Binder design against a bacterial CGGC domain protein

The target was a CGGC domain protein from Bacteria, and the sequence used may represent just one domain of it.

Target sequence: MSKLVVVIQCDIVTKRCSGYACMNTFVNRKDTFADYPPDTRFLMMTCGCCCGAGLSAKLENLAKKLKKYGDAKENVTIHFASCIVSDSYHRPPCPFRNYMAQIIERKGYPLVHGTYISRMTEEKRKQGTYHAL

The starting design, an 87-residue minibinder: GSVLKSMLKQFLKFMKQFFKRASPSETKAIKNAIKFLKKLLKSGKFSKKKLRKLAKLLEKVMKKLKKAGDDEGYEYFKSMRRFLLNQ

In silico complex, binder last:
């Protein structure tokens, strides 16, 4: 079974965000997705509820579905969407991201911090004045 | 436990960053929450009474954010308040 990328979006942000940028960036193998093989599969979900309240249950469901359909956890890499990890003009990164990362680690998944890289964040990184993590 | 302290430290960073972008109507309430959380972390003693006081300070921020129409900010502070009250 080919690799599966799972993007976790902030539950709050999905009320206004379509997720298109995360999907389009993956399809074009840009930014944090640059090194994934062409046959890599894609799944998007929310964190469920802040403070990790929903994330553990969602990851348990994912593991059950992987097993049911003959897939393996070893094929999965989880990405926090940039809405969780990036400092934007309008709001800082999710304050619960470190706790959610611990939950993901305990469930046995590798975690990549970010999806697309915004043009403004990239400019600040080149200047050495900004770090998303 | 260690989860609580780690969460409080992360939320302090969040509030400091949020403060830089807050509207004038919100800055006093956020500044008060930051001051109290700094003292709480320095003391290292996270009694239920002190967590409830922090929750009340976050509620004041929530009211300002709701009035200003910042629904996303409101939800982050509401979520942290709920976390504190469940400790």
């Amino acid at each position: 079974m080919s690799k599966l990328v799972v993007v976790i979006q902030c539950d709050i942000v999905t009320k206004r965000c379509s997720g298109y940028a995360c999907m389009n960036t993956f399809v074009n193998r840009k930014d944090t997705f640059a090194d994934y093989p062409p046959d890599t599969r894609f799944l998007m979900m929310t964190c469920g509820c802040c403070c990790g309240a929903g994330l553990s249950a969602k990851l348990e469901n994912l593991a059950k579905k992987l097993k049911k359909y003959g897939d393996a956890k070893e094929n999965v890499t989880i990405h926090f969407a940039s809405c969780i990890v990036s400092d934007s003009y309008h709001r800082p990164p999710c304050p619960f991201r470190n706790y959610m990362a611990q939950i993901i680690e305990r469930k046995g998944y590798p975690l990549v911090h970010g999806t697309y890289i915004s043009r403004m964040t990239e400019e600040k990184r080149k200047q050495g004045t900004y770090h998303a993590l | 436990g260690s989860v609580l302290k780690s969460m409080l430290k992360q939320f302090l960073k969040f509030m400091k960053q949020f403060f830089k972008r807050a509207s004038p109507s919100e800055t006093k309430a956020i500044k008060n929450a930051i001051k109290f959380l700094k003292k709480l972390l320095k003391s290292g003693k996270f009694s239920k009474k002190k967590l409830r006081k922090l929750a009340k300070l976050l509620e004041k921020v929530m009211k300002k954010l709701k009035k200003a129409g910042d629904d996303e900010g409101y939800e982050y502070f509401k979520s942290m308040r709920r976390f504190l009250l469940n400790q």

The site centred on a proline-rich stretch of the target, P92 to P95, and the aromatic residues F96 and Y99 in the adjoining helix. Around these lay I12, the loop cysteines C10, C50 and C51, and the charged D87, R16 and R91. The binder met this surface with its first and fourth helices. All structures and binding outcomes here came from a prediction model, and none was measured experimentally. Each variant was built on the incumbent, the best design up to that point, and compared with it. Mutations always refer to the binder.

F11Y/F14L/E75M ranked far worse than the starting design. In the first helix, F11 had rested on target P95 and F96, and F14 on P92 and P95, while E75 in the fourth helix had touched I12. The variant could not be placed reliably on the target. Aromatic faces stack well on proline rings, so adding a hydroxyl to one phenylalanine or replacing the other may have disturbed the fit, but no mutation was isolated.

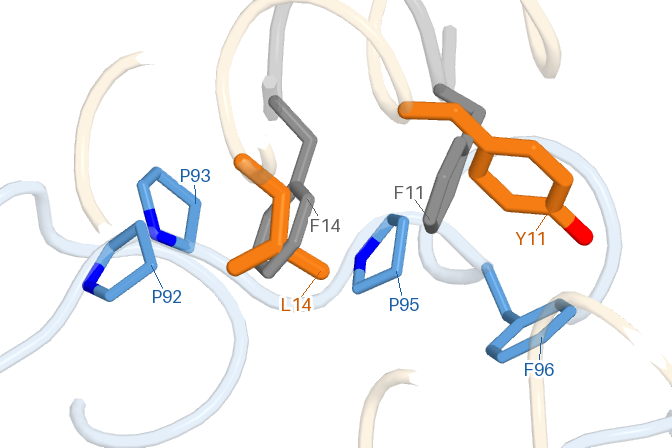
Binder mutations F14L and F11Y near target P92, P95 and F96, with old side chains gray, new ones orange and target residues blue. Throughout, dashed lines are the polar contacts of just the one model drawn; the text goes by what most predictions agree on, which may be fewer bonds.

R82K left predicted binding about the same. The fourth-helix arginine had only grazed target C49, and the lysine kept the charge without finding a stable partner. Binder Y76 picked up contact with target R91, to no evident benefit, and the starting design remained the incumbent.

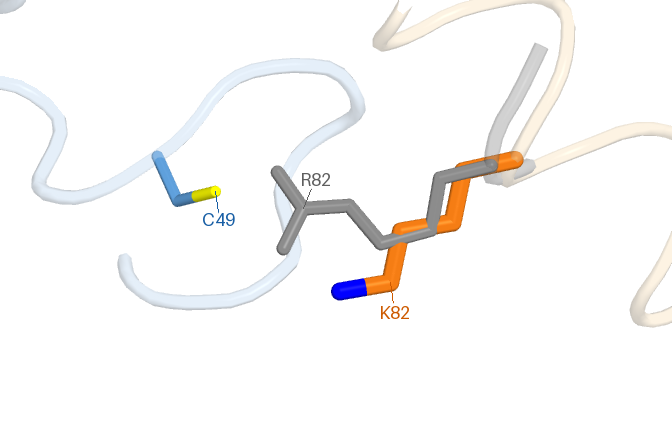
R82K beside target C49.

R21K/E75L/Y76F also ranked level with the start. At position 21 of the first helix, lysine kept the hydrogen bond to the backbone of target Y89 but lost the salt bridge to D87. L75 touched target K15 as well as I12, and F76 lay against C10, I12 and P95 just as the tyrosine had. Unless gains masked losses, neither that salt bridge nor the tyrosine hydroxyl was essential.

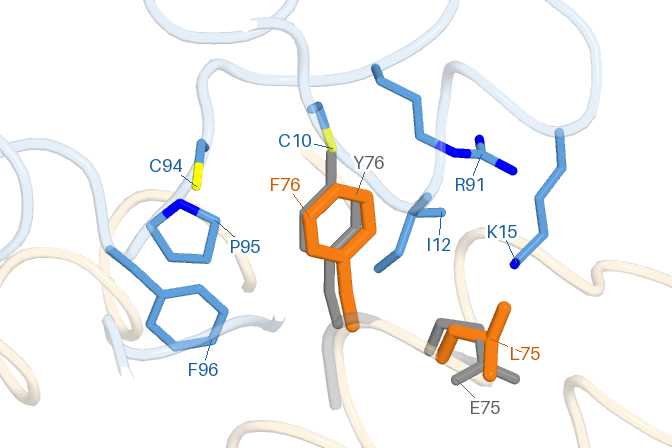
Y76F and E75L with target C10, I12, K15 and P95.

With F11Q/F18L, predicted binding was much weaker. No trustworthy arrangement of the complex emerged. Glutamine replaced the ring that had covered target P95 and F96 with a polar amide, and leucine replaced the first-helix ring on P92. Loss of hydrophobic packing at position 11 was a plausible cause, although this pair alone could not establish it.

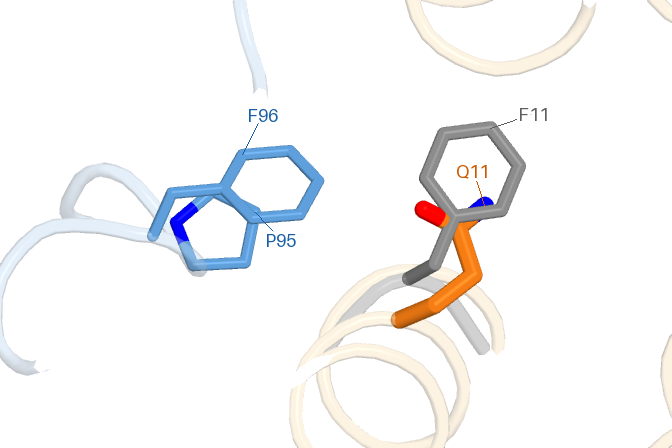
F11Q next to target P95 and F96.

G73N had a positive predicted effect and became the incumbent. The glycine, in the fourth helix, had made no lasting contact, whereas the asparagine hydrogen-bonded to the backbone of target H90. Binder R21 also gained packing against target P92, and binder Y76 against C50 and R91. An amide suits the exposed backbone of a loop, and this one may have helped settle the neighbouring side chains against the target.

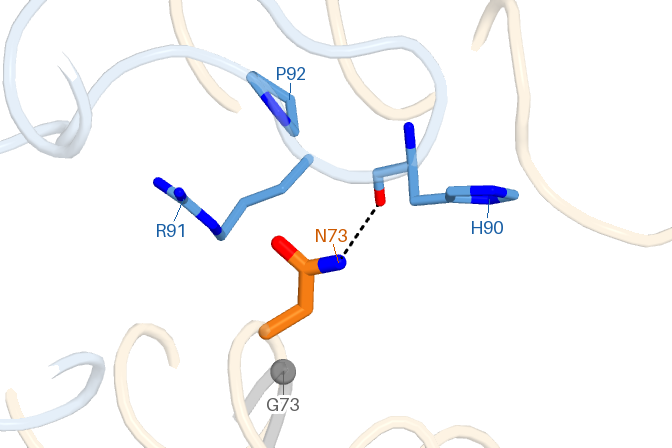
G73N alongside target H90, R91 and P92.

M7L/E72Y/S79I was predicted to destabilize the complex relative to the G73N design. In the first helix, L7 retained target C51 and Y99 but let go of F96. In the fourth, Y72 packed on target C10, I12, V13 and R91 and hydrogen-bonded to the C83 backbone, but gave up the glutamate's salt bridges to R16 and R91. I79 exchanged C50 for I12 while keeping F96. Binder Y76 lost C50 and a hydrogen bond to R91, and binder Q10 lost P95. Removing an acid from between two arginines may have cost more than the new packing returned.

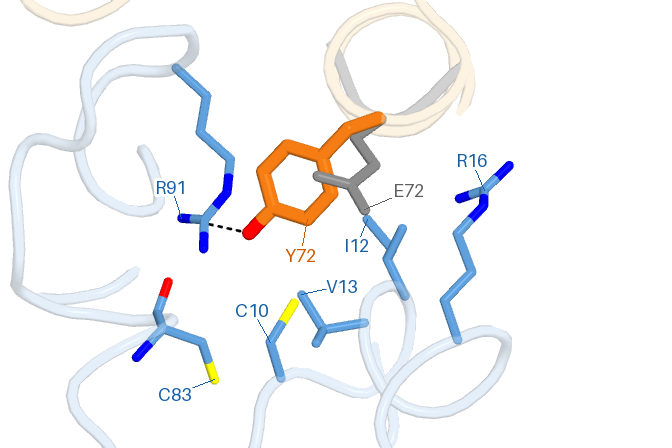
E72Y among target C10, I12, V13, R16, C83 and R91.

M7Q/S23K made no appreciable difference to the ranking. Glutamine kept only Y99 of the methionine's target partners, releasing C51 and F96, and loop position 23 stayed clear of the target. Binder Q10 stopped packing on target N98, and the hydrogen bond from binder Y76 to R91 disappeared. Apparently some contact could be spared here.

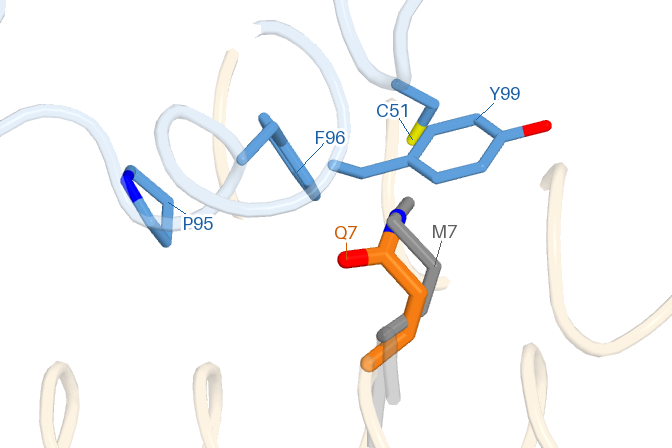
M7Q near target C51, F96 and Y99.

The predicted effect of D71R/S79R was neutral. Position 71, in the fourth helix, had no persistent partner with either charge. Where S79 had touched target C50 and F96, arginine packed on I12 and C50 and formed a salt bridge with D11. A long side chain evidently fitted, but the new charge pair brought no net gain, perhaps because exposed charges are already well satisfied by water.

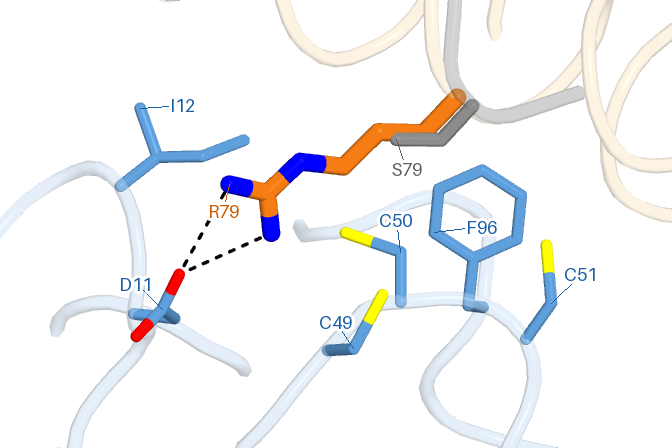
S79R with target D11, I12, C50 and F96.

M7P/S79H ranked worse. H79 preserved the serine's contacts with target C50 and F96, but P7 lost hold of C51, F96 and Y99. Binder V3 came away from Y99, binder F11 from F96, and binder N73 from the H90 backbone. Proline cannot donate a helical backbone hydrogen bond, so distortion of the first helix was a reasonable, unconfirmed explanation.

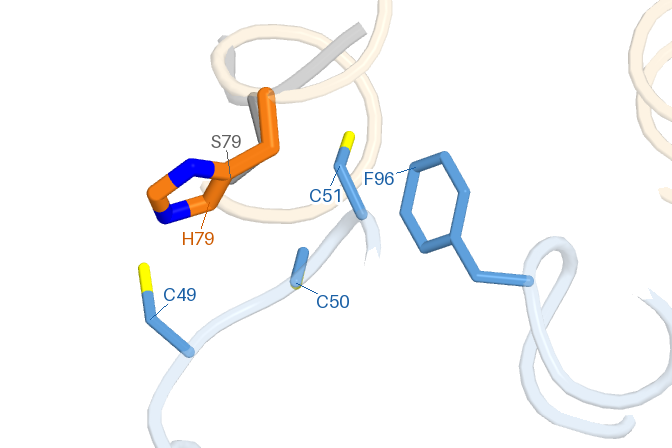
S79H beside target C50, C51 and F96.

V3P/K66R/D71R was expected neither to help nor to hurt. The proline only brushed target Y99, on which the valine had packed, while position 66 in the third helix and position 71 remained without firm contacts. Proline is generally easier to accommodate in a helix's first turn, and the contact lost there seemed peripheral.

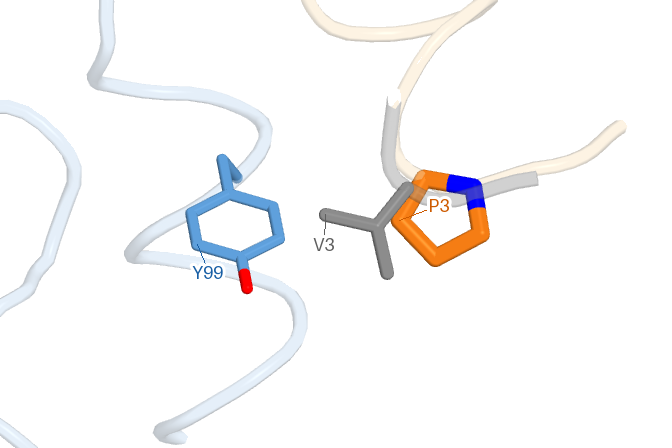
V3P next to target Y99.

For Q10L/Q17H/R21V, the predicted effect was strongly negative. The model found no dependable binding pose. In the incumbent's first helix, Q10 had packed on target P95 and N98 and hydrogen-bonded to N98, and Q17 had touched P92. R21 had also touched P92, while pairing with D87 and bonding to the S88 backbone. Leucine and valine side chains cannot make such polar links, which may explain the result, though individual costs were unresolved.

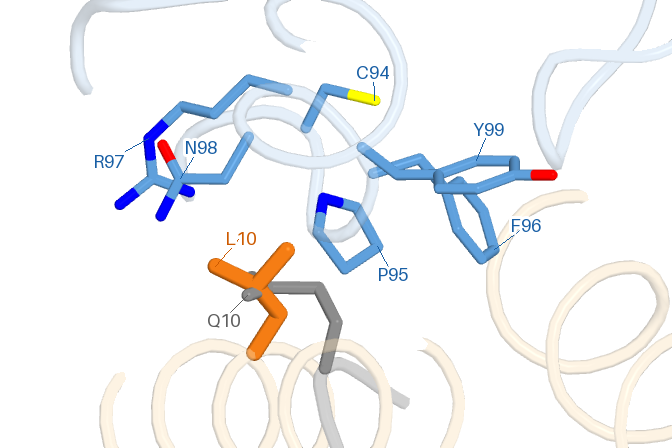
Q10L near target P95, N98 and Y99.

F18L/S79Q gave stronger predicted binding and replaced the incumbent, with G73N retained. Leucine still packed on target P92, and Q79 kept C50 while losing F96. These contacts did not explain the gain, and neither mutation could claim it alone. The tolerance of L18 did, however, point toward F11Q as the damaging half of the earlier pair.

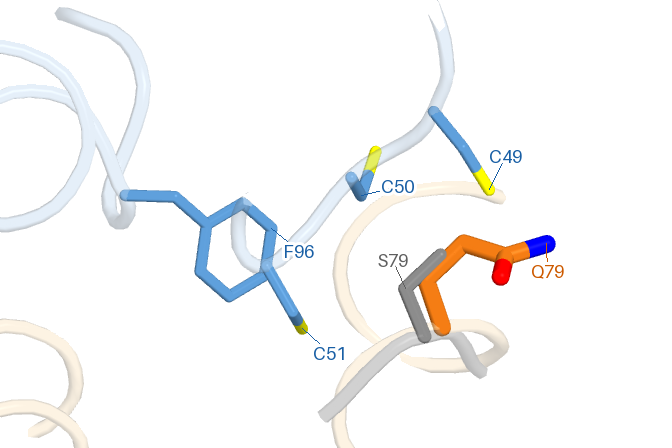
S79Q with target C50, C51 and F96.

Q17R/Y76K/M80E was predicted to destabilize the complex severely. Y76 had been nestled among target C10, I12, C50, R91, C94, P95 and F96, with a hydrogen bond to R91, and lysine retained only I12 and P95. E80 put an acid against target F96, where methionine had been. R17 added P93 to its P92 contact but approached the like charge of target R97. Binder R21 gained Y89, while binder E72 lost packing on R16 and R91. Charges on a largely nonpolar patch and repulsion at its edge could each have contributed.

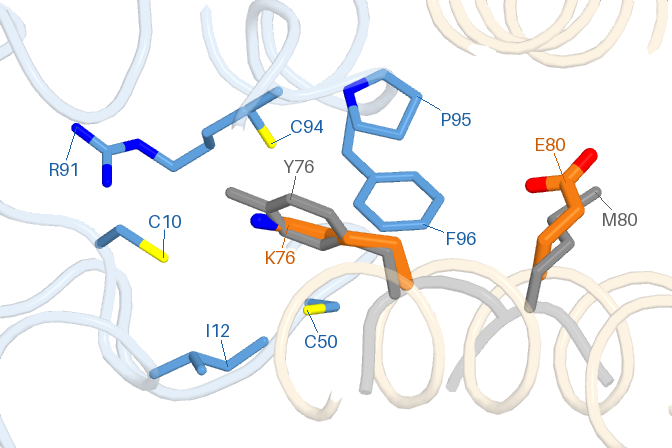
Y76K and M80E by target C10, I12, C50, P95 and F96.

F14H weakened predicted binding. Histidine still lay on target P92 and P95, but binder E72 lost packing on R16, binder N73 its bond to the H90 backbone, and binder Y76 its contact with C10. This single mutation suggested that a smaller, more polar ring was a poorer match for the prolines, with effects reaching the fourth helix.

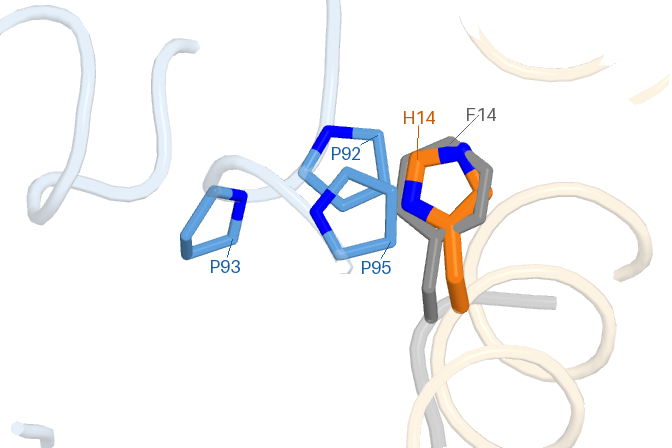
F14H against target P92, P93 and P95.

S23K/D71R/E75M ranked better, and all three mutations were carried forward. Neither K23 nor R71 engaged the target steadily, M75 packed on I12 as the glutamate had, and binder Y76 lost its hydrogen bond to R91. Methionine is a natural neighbour for isoleucine, but leucine there had brought no gain in an earlier combination, and the source of this improvement remained uncertain. Its presence here did cast suspicion on F11Y and F14L in the first variant.

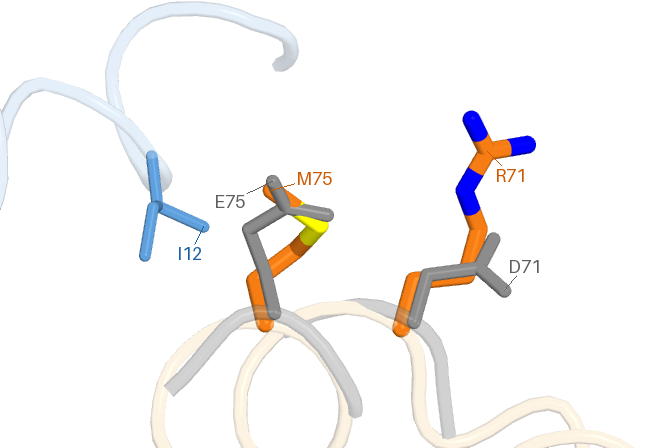
E75M and D71R with target I12.

Predicted binding was essentially unchanged by M15A/A68S. Neither position, in the first and third helices respectively, held a target contact before or after. Binder R71 gained a hydrogen bond to the target I12 backbone and packing on K15, without lifting the variant above the incumbent.

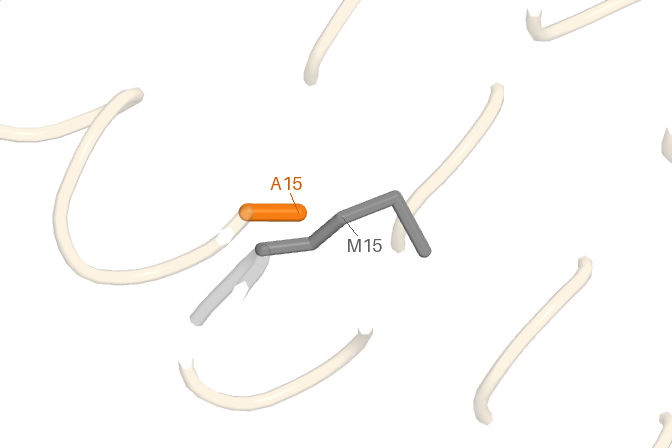
M15A, with no target residue close enough to be drawn.

M7Q/Y76M was expected to hurt binding. Q7 lost target C51 and merely skimmed P95, F96 and Y99. M76 kept I12, P95 and F96 and added R91, but lost C10, C50 and C94. Since M7Q had been tolerated in another background, the likelier cause was that a flexible chain filled the space at position 76 less well than a ring.

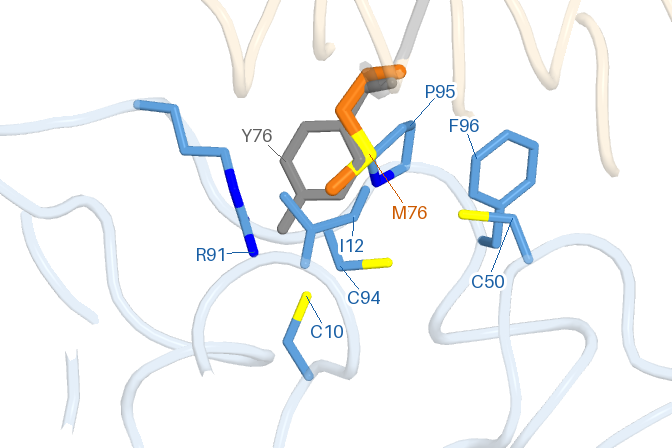
Y76M among target C10, I12, C50, C94, P95 and F96.

The best design overall carried F18L/S23K/D71R/G73N/E75M/S79Q. It ranked far better than the start, and its interface was predicted with confidence.

Its sequence: GSVLKSMLKQFLKFMKQLFKRAKPSETKAIKNAIKFLKKLLKSGKFSKKKLRKLAKLLEKVMKKLKKAGDRENYMYFKQMRRFLLNQ

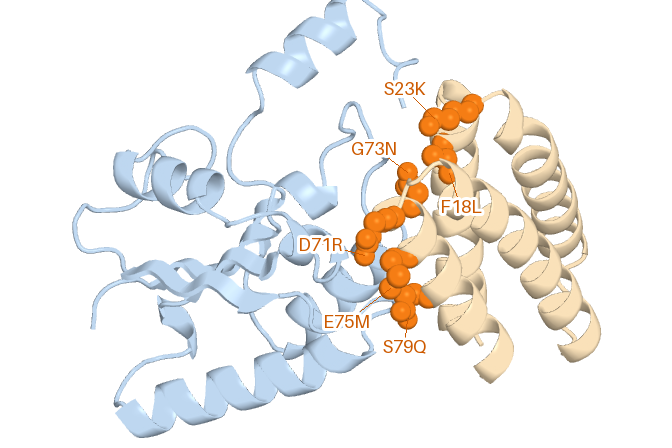
The final complex, with the target pale blue, the binder pale orange and side chains that differ from the start as orange spheres.

The predictions favored a nonpolar, aromatic centre: binder F11 on target P95 and F96, F14 on P92 and P95, and a ring at position 76 between the cysteines, I12 and P95. Tyrosine was retained there, though phenylalanine appeared acceptable. Binder M7, L18, M75, M80 and F83 supplied the surrounding hydrophobic packing, and position 79 accepted long polar side chains.

At the edges, the favored designs paired binder E72 with target R16 and R91, Q10 with N98, and R21 with D87 and the loop backbone. Asparagine at position 73 was the only gain traced to a single mutation, although its bond to H90 was not a steady feature of the final model. The predictions argued against more polar replacements for F11 or F14, loss of the ring at 76, charge at 80, a positive charge near target R97, proline at 7 and hydrophobic replacements for the polar edge residues. Apart from F14H, those cautions rested on combined mutations and were correspondingly less certain.